# Substitutions in a nanobody designed against a DUF488 protein

The starting design was a 116-residue nanobody, modelled on a largely loop-built surface of a DUF488 domain-containing protein from Enterobacterales. All structures and binding outcomes were predicted in silico, and none was measured. Residues are numbered sequentially along each chain, not by an antibody convention.

Target sequence: MKTSCFSLYKGDGRISIARYAPRNTPAGYRIYNKLAPGSWFNSVSEAKYNELFRNEILAPLDPRRTWDELHAMTGGYEPVLLCWEKPGEFCHRHLVASWFEQELGVTVSEYDPKATPQQALF

Starting nanobody: QVQLVESGGGLVRTGGSLRLSCAASGSLSGAYVMKWYRQAPGLQREWIATIGNLGGIHYASSVEGRFTGSRENEETVYLYLNNLEPEDTAVYYCEVLDYEEGEEYWGQGTQVTVSS

CDR1 and CDR2 lay along the target loop around N42, with CDR2 extending to the helical residue E46. CDR3 covered the target's aromatic Y20, F41 and W84 and formed salt bridges with its K86. The nanobody's K35 and framework residues Y37 and W47 met target E89. Each round was compared with the parent sequence, the best design up to that point.

Round 1. A31I in CDR1 was combined with H58F in CDR2. A31 had packed on target Y20, while H58 had hydrogen-bonded to the target's V44 backbone and rested against E46 and F90. The pair ranked better and became the parent sequence. I31 packed on target F41, and F58 gave up the hydrogen bond but lay against S45, E46, Y49 and F90. Added nonpolar contact with aromatic residues probably helped, though neither substitution was tested alone.

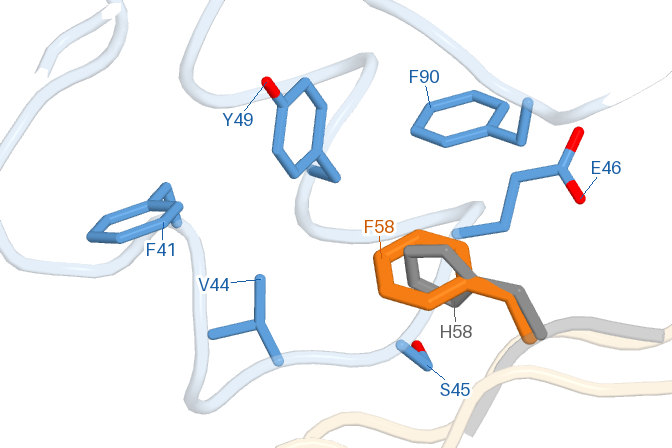
H58F, with the old side chain in gray, the new in orange, and target residues including E46, Y49 and F90 in blue. These views use one predicted model apiece and draw its polar contacts as dashes; a bond that most other predictions lack is treated as absent in the text.

Round 2. E101P replaced a CDR3 glutamate that had no persistent target contact. The modelled interaction got stronger, and the substitution was carried forward. P101 only grazed target R23; elsewhere I31 gained packing on target N42, and Y99 lost its hydrogen bond to target E85. These contacts explain little, but proline may have restrained the loop in a useful shape.

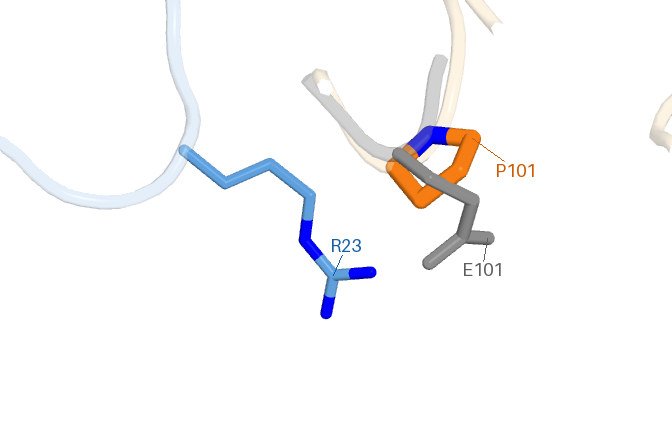
E101P beside target R23.

Round 3. I31N altered the CDR1 residue that now packed on target Y20, F41 and N42. It was expected to reduce affinity greatly and was discarded. N31 still touched both rings and hydrogen-bonded to Y20, but no longer packed on N42. A polar amide is costly to bury, and the new bond apparently did not repay the loss of isoleucine's hydrophobic fit.

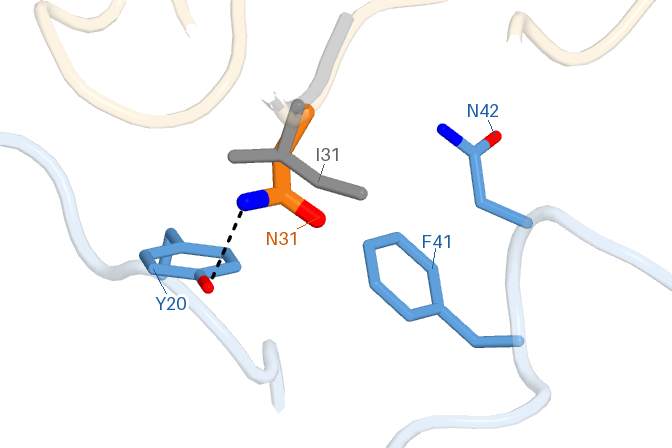
I31N with target Y20, F41 and N42.

Round 4. E95D and Y99A shortened two CDR3 side chains. E95 had formed a salt bridge with target K86, and Y99 had packed on target Y20, F41 and W84. The variant ranked far worse, leaving the parent sequence in place. D95 made no steady contact, A99 scarcely reached Y20 and W84, and CDR1 lost contacts with target N42. Either the broken ion pair or the vacated aromatic site could have been responsible.

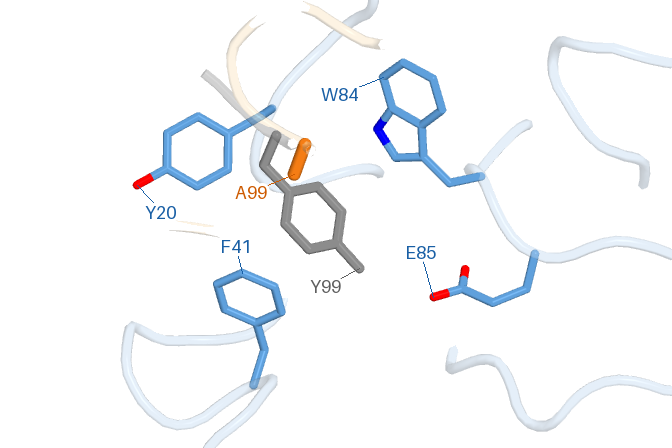
Y99A with target Y20, F41, W84 and E85.

Round 5. G56I and F58D both fell in CDR2, where G56 had shared a backbone hydrogen bond with target N42 and F58 had covered target S45, E46, Y49 and F90. The modelled interaction became much weaker, and neither was kept. I56 had no stable contact. D58 hydrogen-bonded to the E46 backbone but brought its negative charge close to that glutamate. Repulsion, lost ring packing and the lost backbone bond may all have contributed.

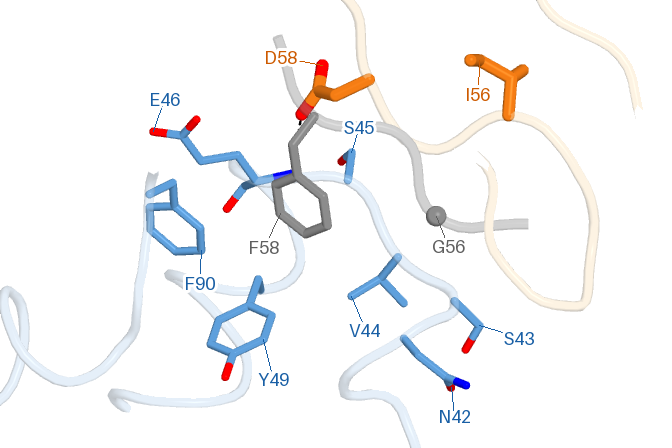
F58D and G56I with target N42, E46, Y49 and F90.

Round 6. I57M in CDR2 accompanied L97V in CDR3. I57 had lightly touched target V44, S45 and E46, and L97 had packed on target W84. The ranking was essentially unchanged, so the parent sequence stayed. M57 made a backbone hydrogen bond to target S45, and V97 still packed on W84. Both positions appeared to tolerate these conservative hydrophobic replacements.

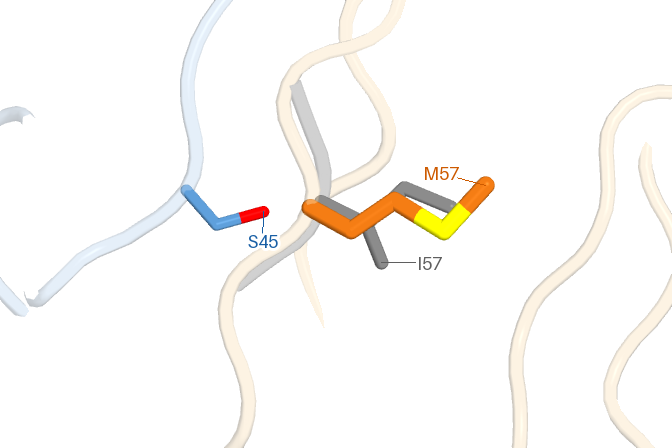
I57M beside target S45.

Round 7. E104M removed a CDR3 glutamate that had packed on target W84 and formed a salt bridge with K86. Predicted affinity stayed about level, and the substitution was not adopted. M104 only brushed K86, while Y99 regained its hydrogen bond to target E85. The salt bridge seemed dispensable, perhaps because the nanobody's E95 also paired with K86.

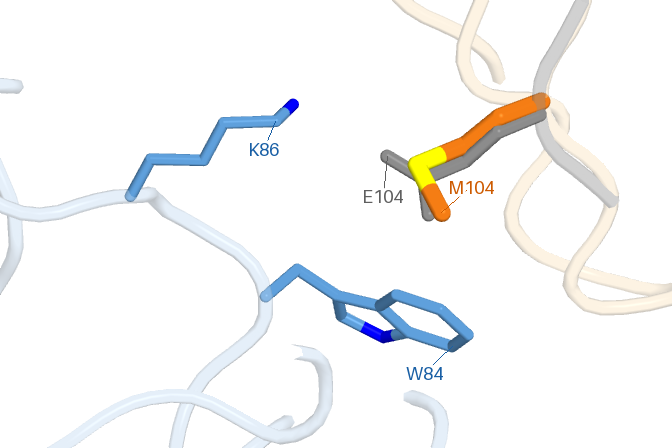
E104M with target W84 and K86.

Round 8. F58R was paired with G102F. F58 in CDR2 had rested on target S45, E46, Y49 and F90, and G102 in CDR3 had made only glancing contact with target W84. This design ranked far worse and was dropped. It could not be placed confidently on the target, so no new contacts could be read. Arginine may have suited the aromatic site poorly despite nearby E46, or phenylalanine may have distorted CDR3.

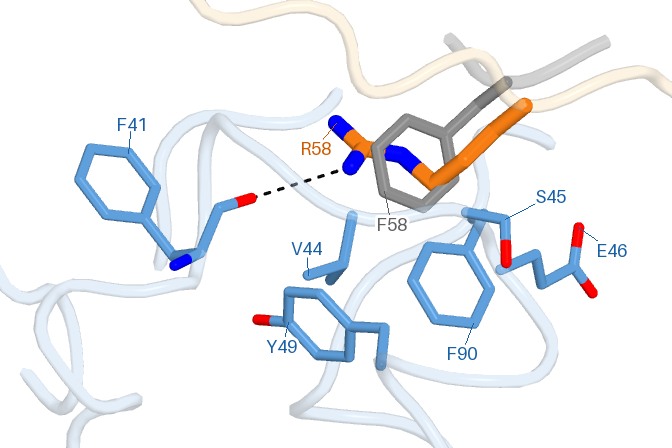
F58R with target E46, Y49 and F90.

Round 9. Y32K in CDR1 and G52S in CDR2 both bordered target N42, which had hydrogen-bonded to the Y32 backbone and lightly touched G52. A large reduction in affinity was expected, and the parent sequence was retained. K32 lacked a lasting contact. S52 packed on N42, and the backbone bond to N42 shifted from G56 to L54. The loops seemed to have settled less favorably around this asparagine, though either substitution could have caused that.

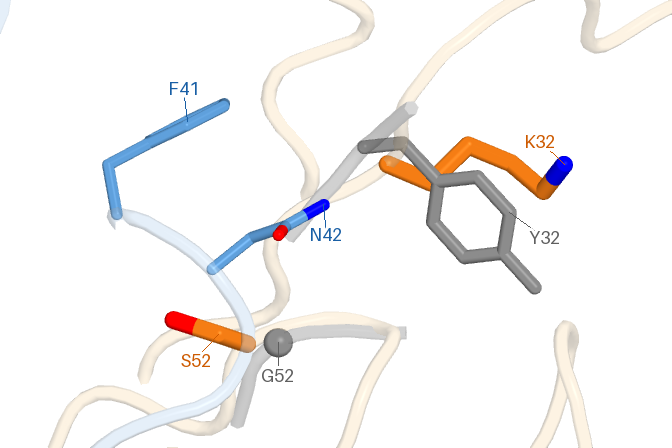
G52S and Y32K with target F41 and N42.

Round 10. Y99P exchanged the CDR3 tyrosine lying on target Y20, F41 and W84 for proline. The modelled interaction weakened sharply, and the substitution was rejected. No reliable pose emerged. Proline both removed the aromatic ring and constrained the backbone; together with round 4, this suggested that the target's aromatic cluster needed a large ring here.

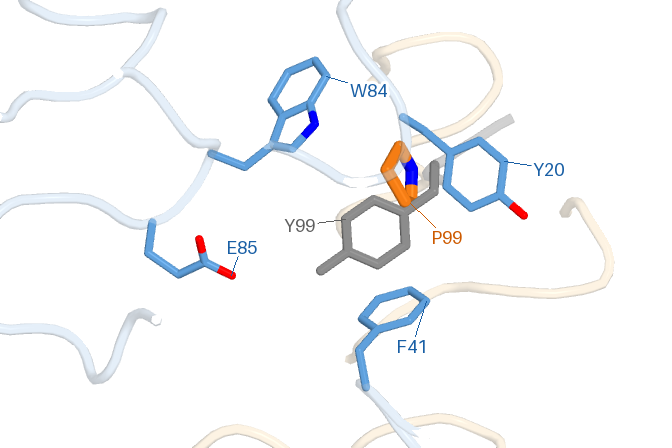
Y99P with target Y20, F41, W84 and E85.

Round 11. G56Y and E100Y introduced tyrosines in CDR2 and CDR3. G56 had made the backbone bond to target N42, and E100 had packed on target Y20. The pair ranked far below the parent sequence, which stood. Y56 spread over target N42, S43, V44 and Y49 but lost that bond, while Y100 barely reached Y20 and R23. Packing of I31 on N42 and of Y37 on target E89 also disappeared, so the added bulk may have displaced the nanobody.

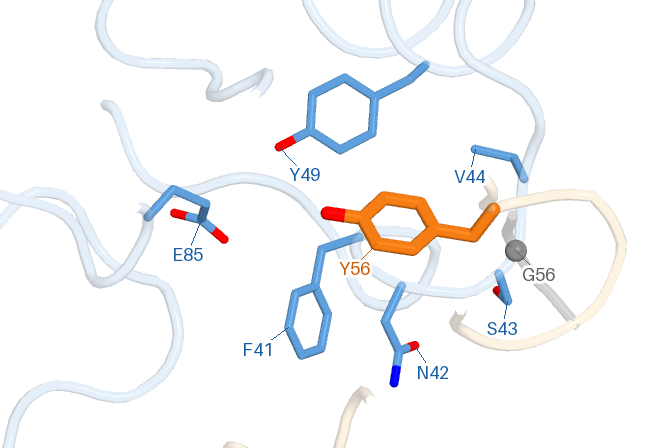
G56Y with target N42, S43, V44 and Y49.

Round 12. I31Y in CDR1 was tested with E100M in CDR3. Both original residues had touched target Y20, and I31 had also packed on F41 and N42. The combination was expected to reduce affinity substantially and was set aside. Y31 kept Y20 and F41 but not N42, M100 stayed on Y20, and Y37 no longer packed on target E89. Tyrosine may have fitted position 31 poorly, although an effect of methionine could not be excluded.

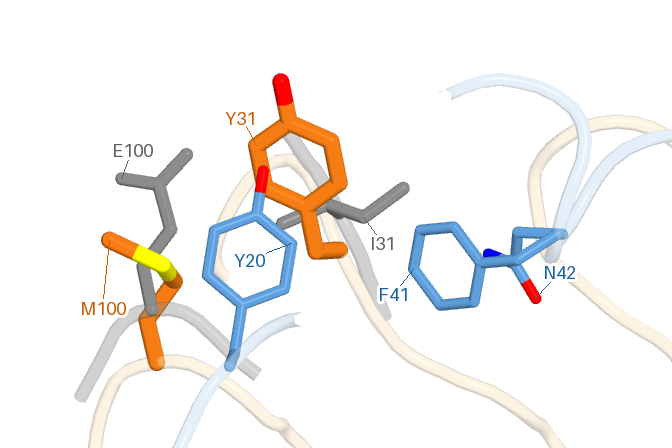
I31Y and E100M with target Y20, F41 and N42.

Round 13. G55Y enlarged a CDR2 glycine that had just brushed target N42 and S43. It ranked worse and was not carried forward. Y55 packed on target V44 and formed backbone bonds with S43 and S45, but CDR1 residues I31 and Y32 lost their contacts with N42. The gains in CDR2 apparently came at the expense of the fit of CDR1.

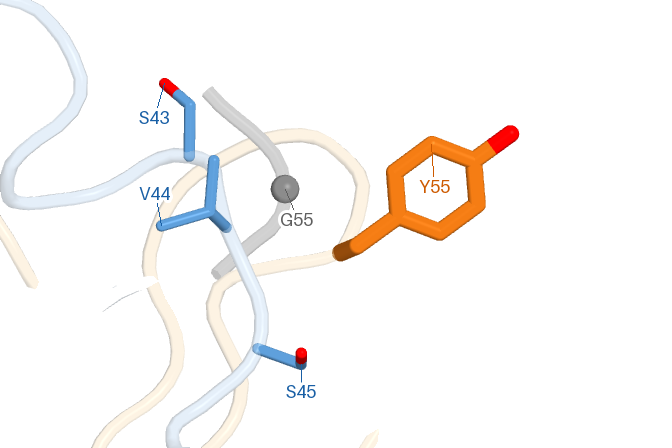
G55Y with target S43, V44 and S45, the old binder laid onto the new pose.

Round 14. F58M and Y99V replaced the CDR2 ring on target S45, E46, Y49 and F90 and the CDR3 ring on target Y20, F41 and W84. The modelled interaction was far weaker, and the parent sequence remained. The complex had no dependable pose. Hydrophobicity alone evidently could not stand in for both rings, though their shares of the loss were not separated.

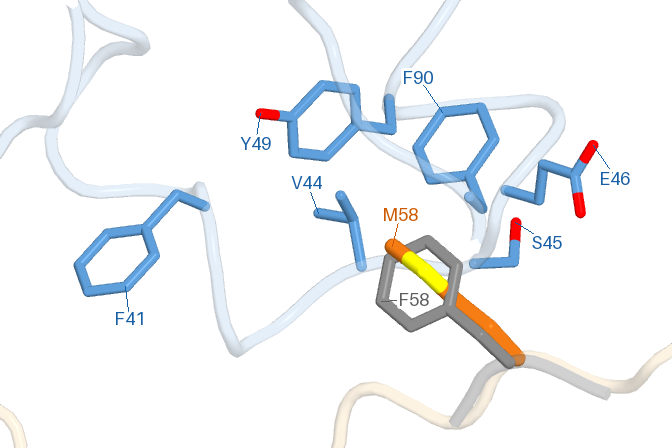
F58M with target E46, Y49 and F90.

Round 15. I31V and V33L were both made in CDR1. I31 had packed on target Y20, F41 and N42, while V33 had barely met N42. These modest substitutions ranked far worse and were discarded. V31 lost N42 and L33 packed against it, while the backbone bonds from Y32 and G56 to N42 gave way to one from L54. Leucine may have crowded the asparagine, or valine may have been too short.

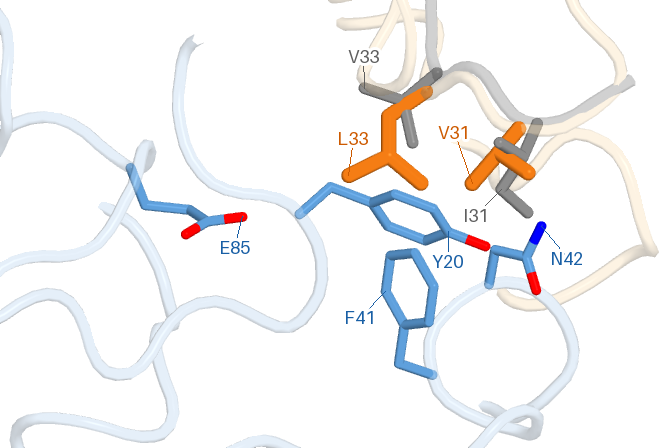
I31V and V33L with target Y20, F41 and N42.

Round 16. V33S in CDR1 was combined with E100L in CDR3. V33 had been in slight contact with target N42, and E100 had lain on target Y20. The pair was expected to enhance affinity and became the parent sequence. S33 hydrogen-bonded to N42, while L100 packed on Y20 and added a backbone hydrogen bond to target R23. A small hydroxyl plausibly suited the amide, and leucine the ring, but the gain could not be assigned to either.

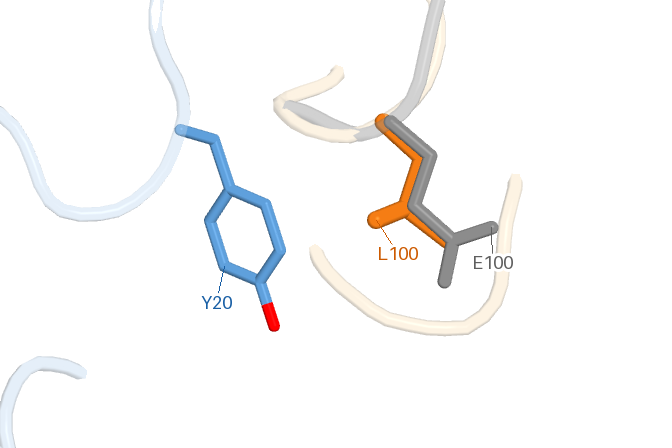
E100L beside target Y20.

Round 17. G56N and F58Y added polar groups to CDR2, where G56 had bonded to the target's N42 backbone and F58 had packed on S45, E46, Y49 and F90. The modelled interaction got weaker, so neither was adopted. N56 hydrogen-bonded to the N42 and V44 backbones, and Y58 to that of V44. However, Y58 lost target Y49, I31 lost N42, and W47 lost target F90. The extra hydrogen bonds seemingly did not make up for the lost packing.

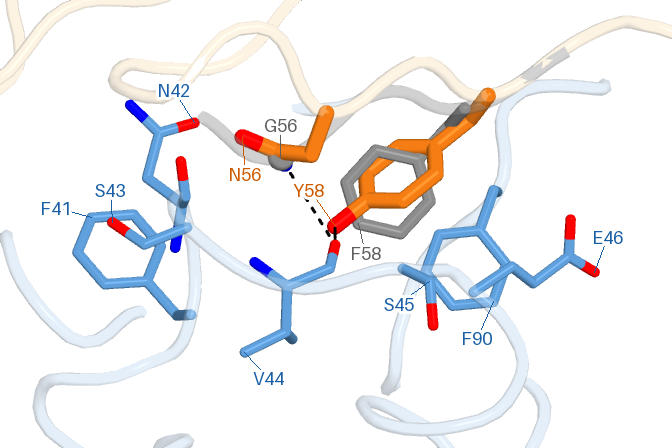
F58Y and G56N with target N42, V44, E46 and F90.

The best design was that of round 16, carrying A31I, V33S, H58F, E100L and E101P. It ranked far better than the start and had a confidently predicted interface.

Final nanobody: QVQLVESGGGLVRTGGSLRLSCAASGSLSGIYSMKWYRQAPGLQREWIATIGNLGGIFYASSVEGRFTGSRENEETVYLYLNNLEPEDTAVYYCEVLDYLPGEEYWGQGTQVTVSS

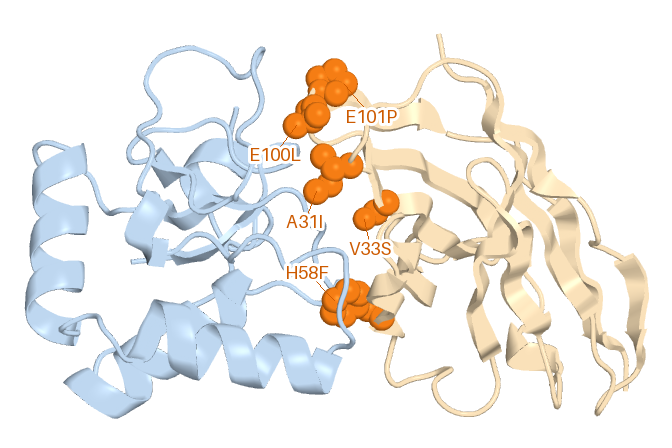
The final complex, with the target in pale blue, the nanobody in pale orange and side chains differing from the start as orange spheres.

Overall, the predictions favored a nanobody with Y99 on the target's Y20, F41 and W84, and F58 on its Y49 and F90. Isoleucine was preferred at position 31, with leucine at 100 and proline at 101 in CDR3. Around target N42 they favored small residues, namely S33 and glycines at 52, 55 and 56, together with the backbone bonds from Y32 and G56. The preferred design also paired K35 and Y37 with target E89, and E95 with K86, whereas positions 57, 97 and 104 tolerated some change. Although many substitutions were tested only in pairs, the predictions argued against removing either key ring, placing a charge at 58 or a polar amide at 31, and adding bulk beside the N42 loop, even where this created new hydrogen bonds.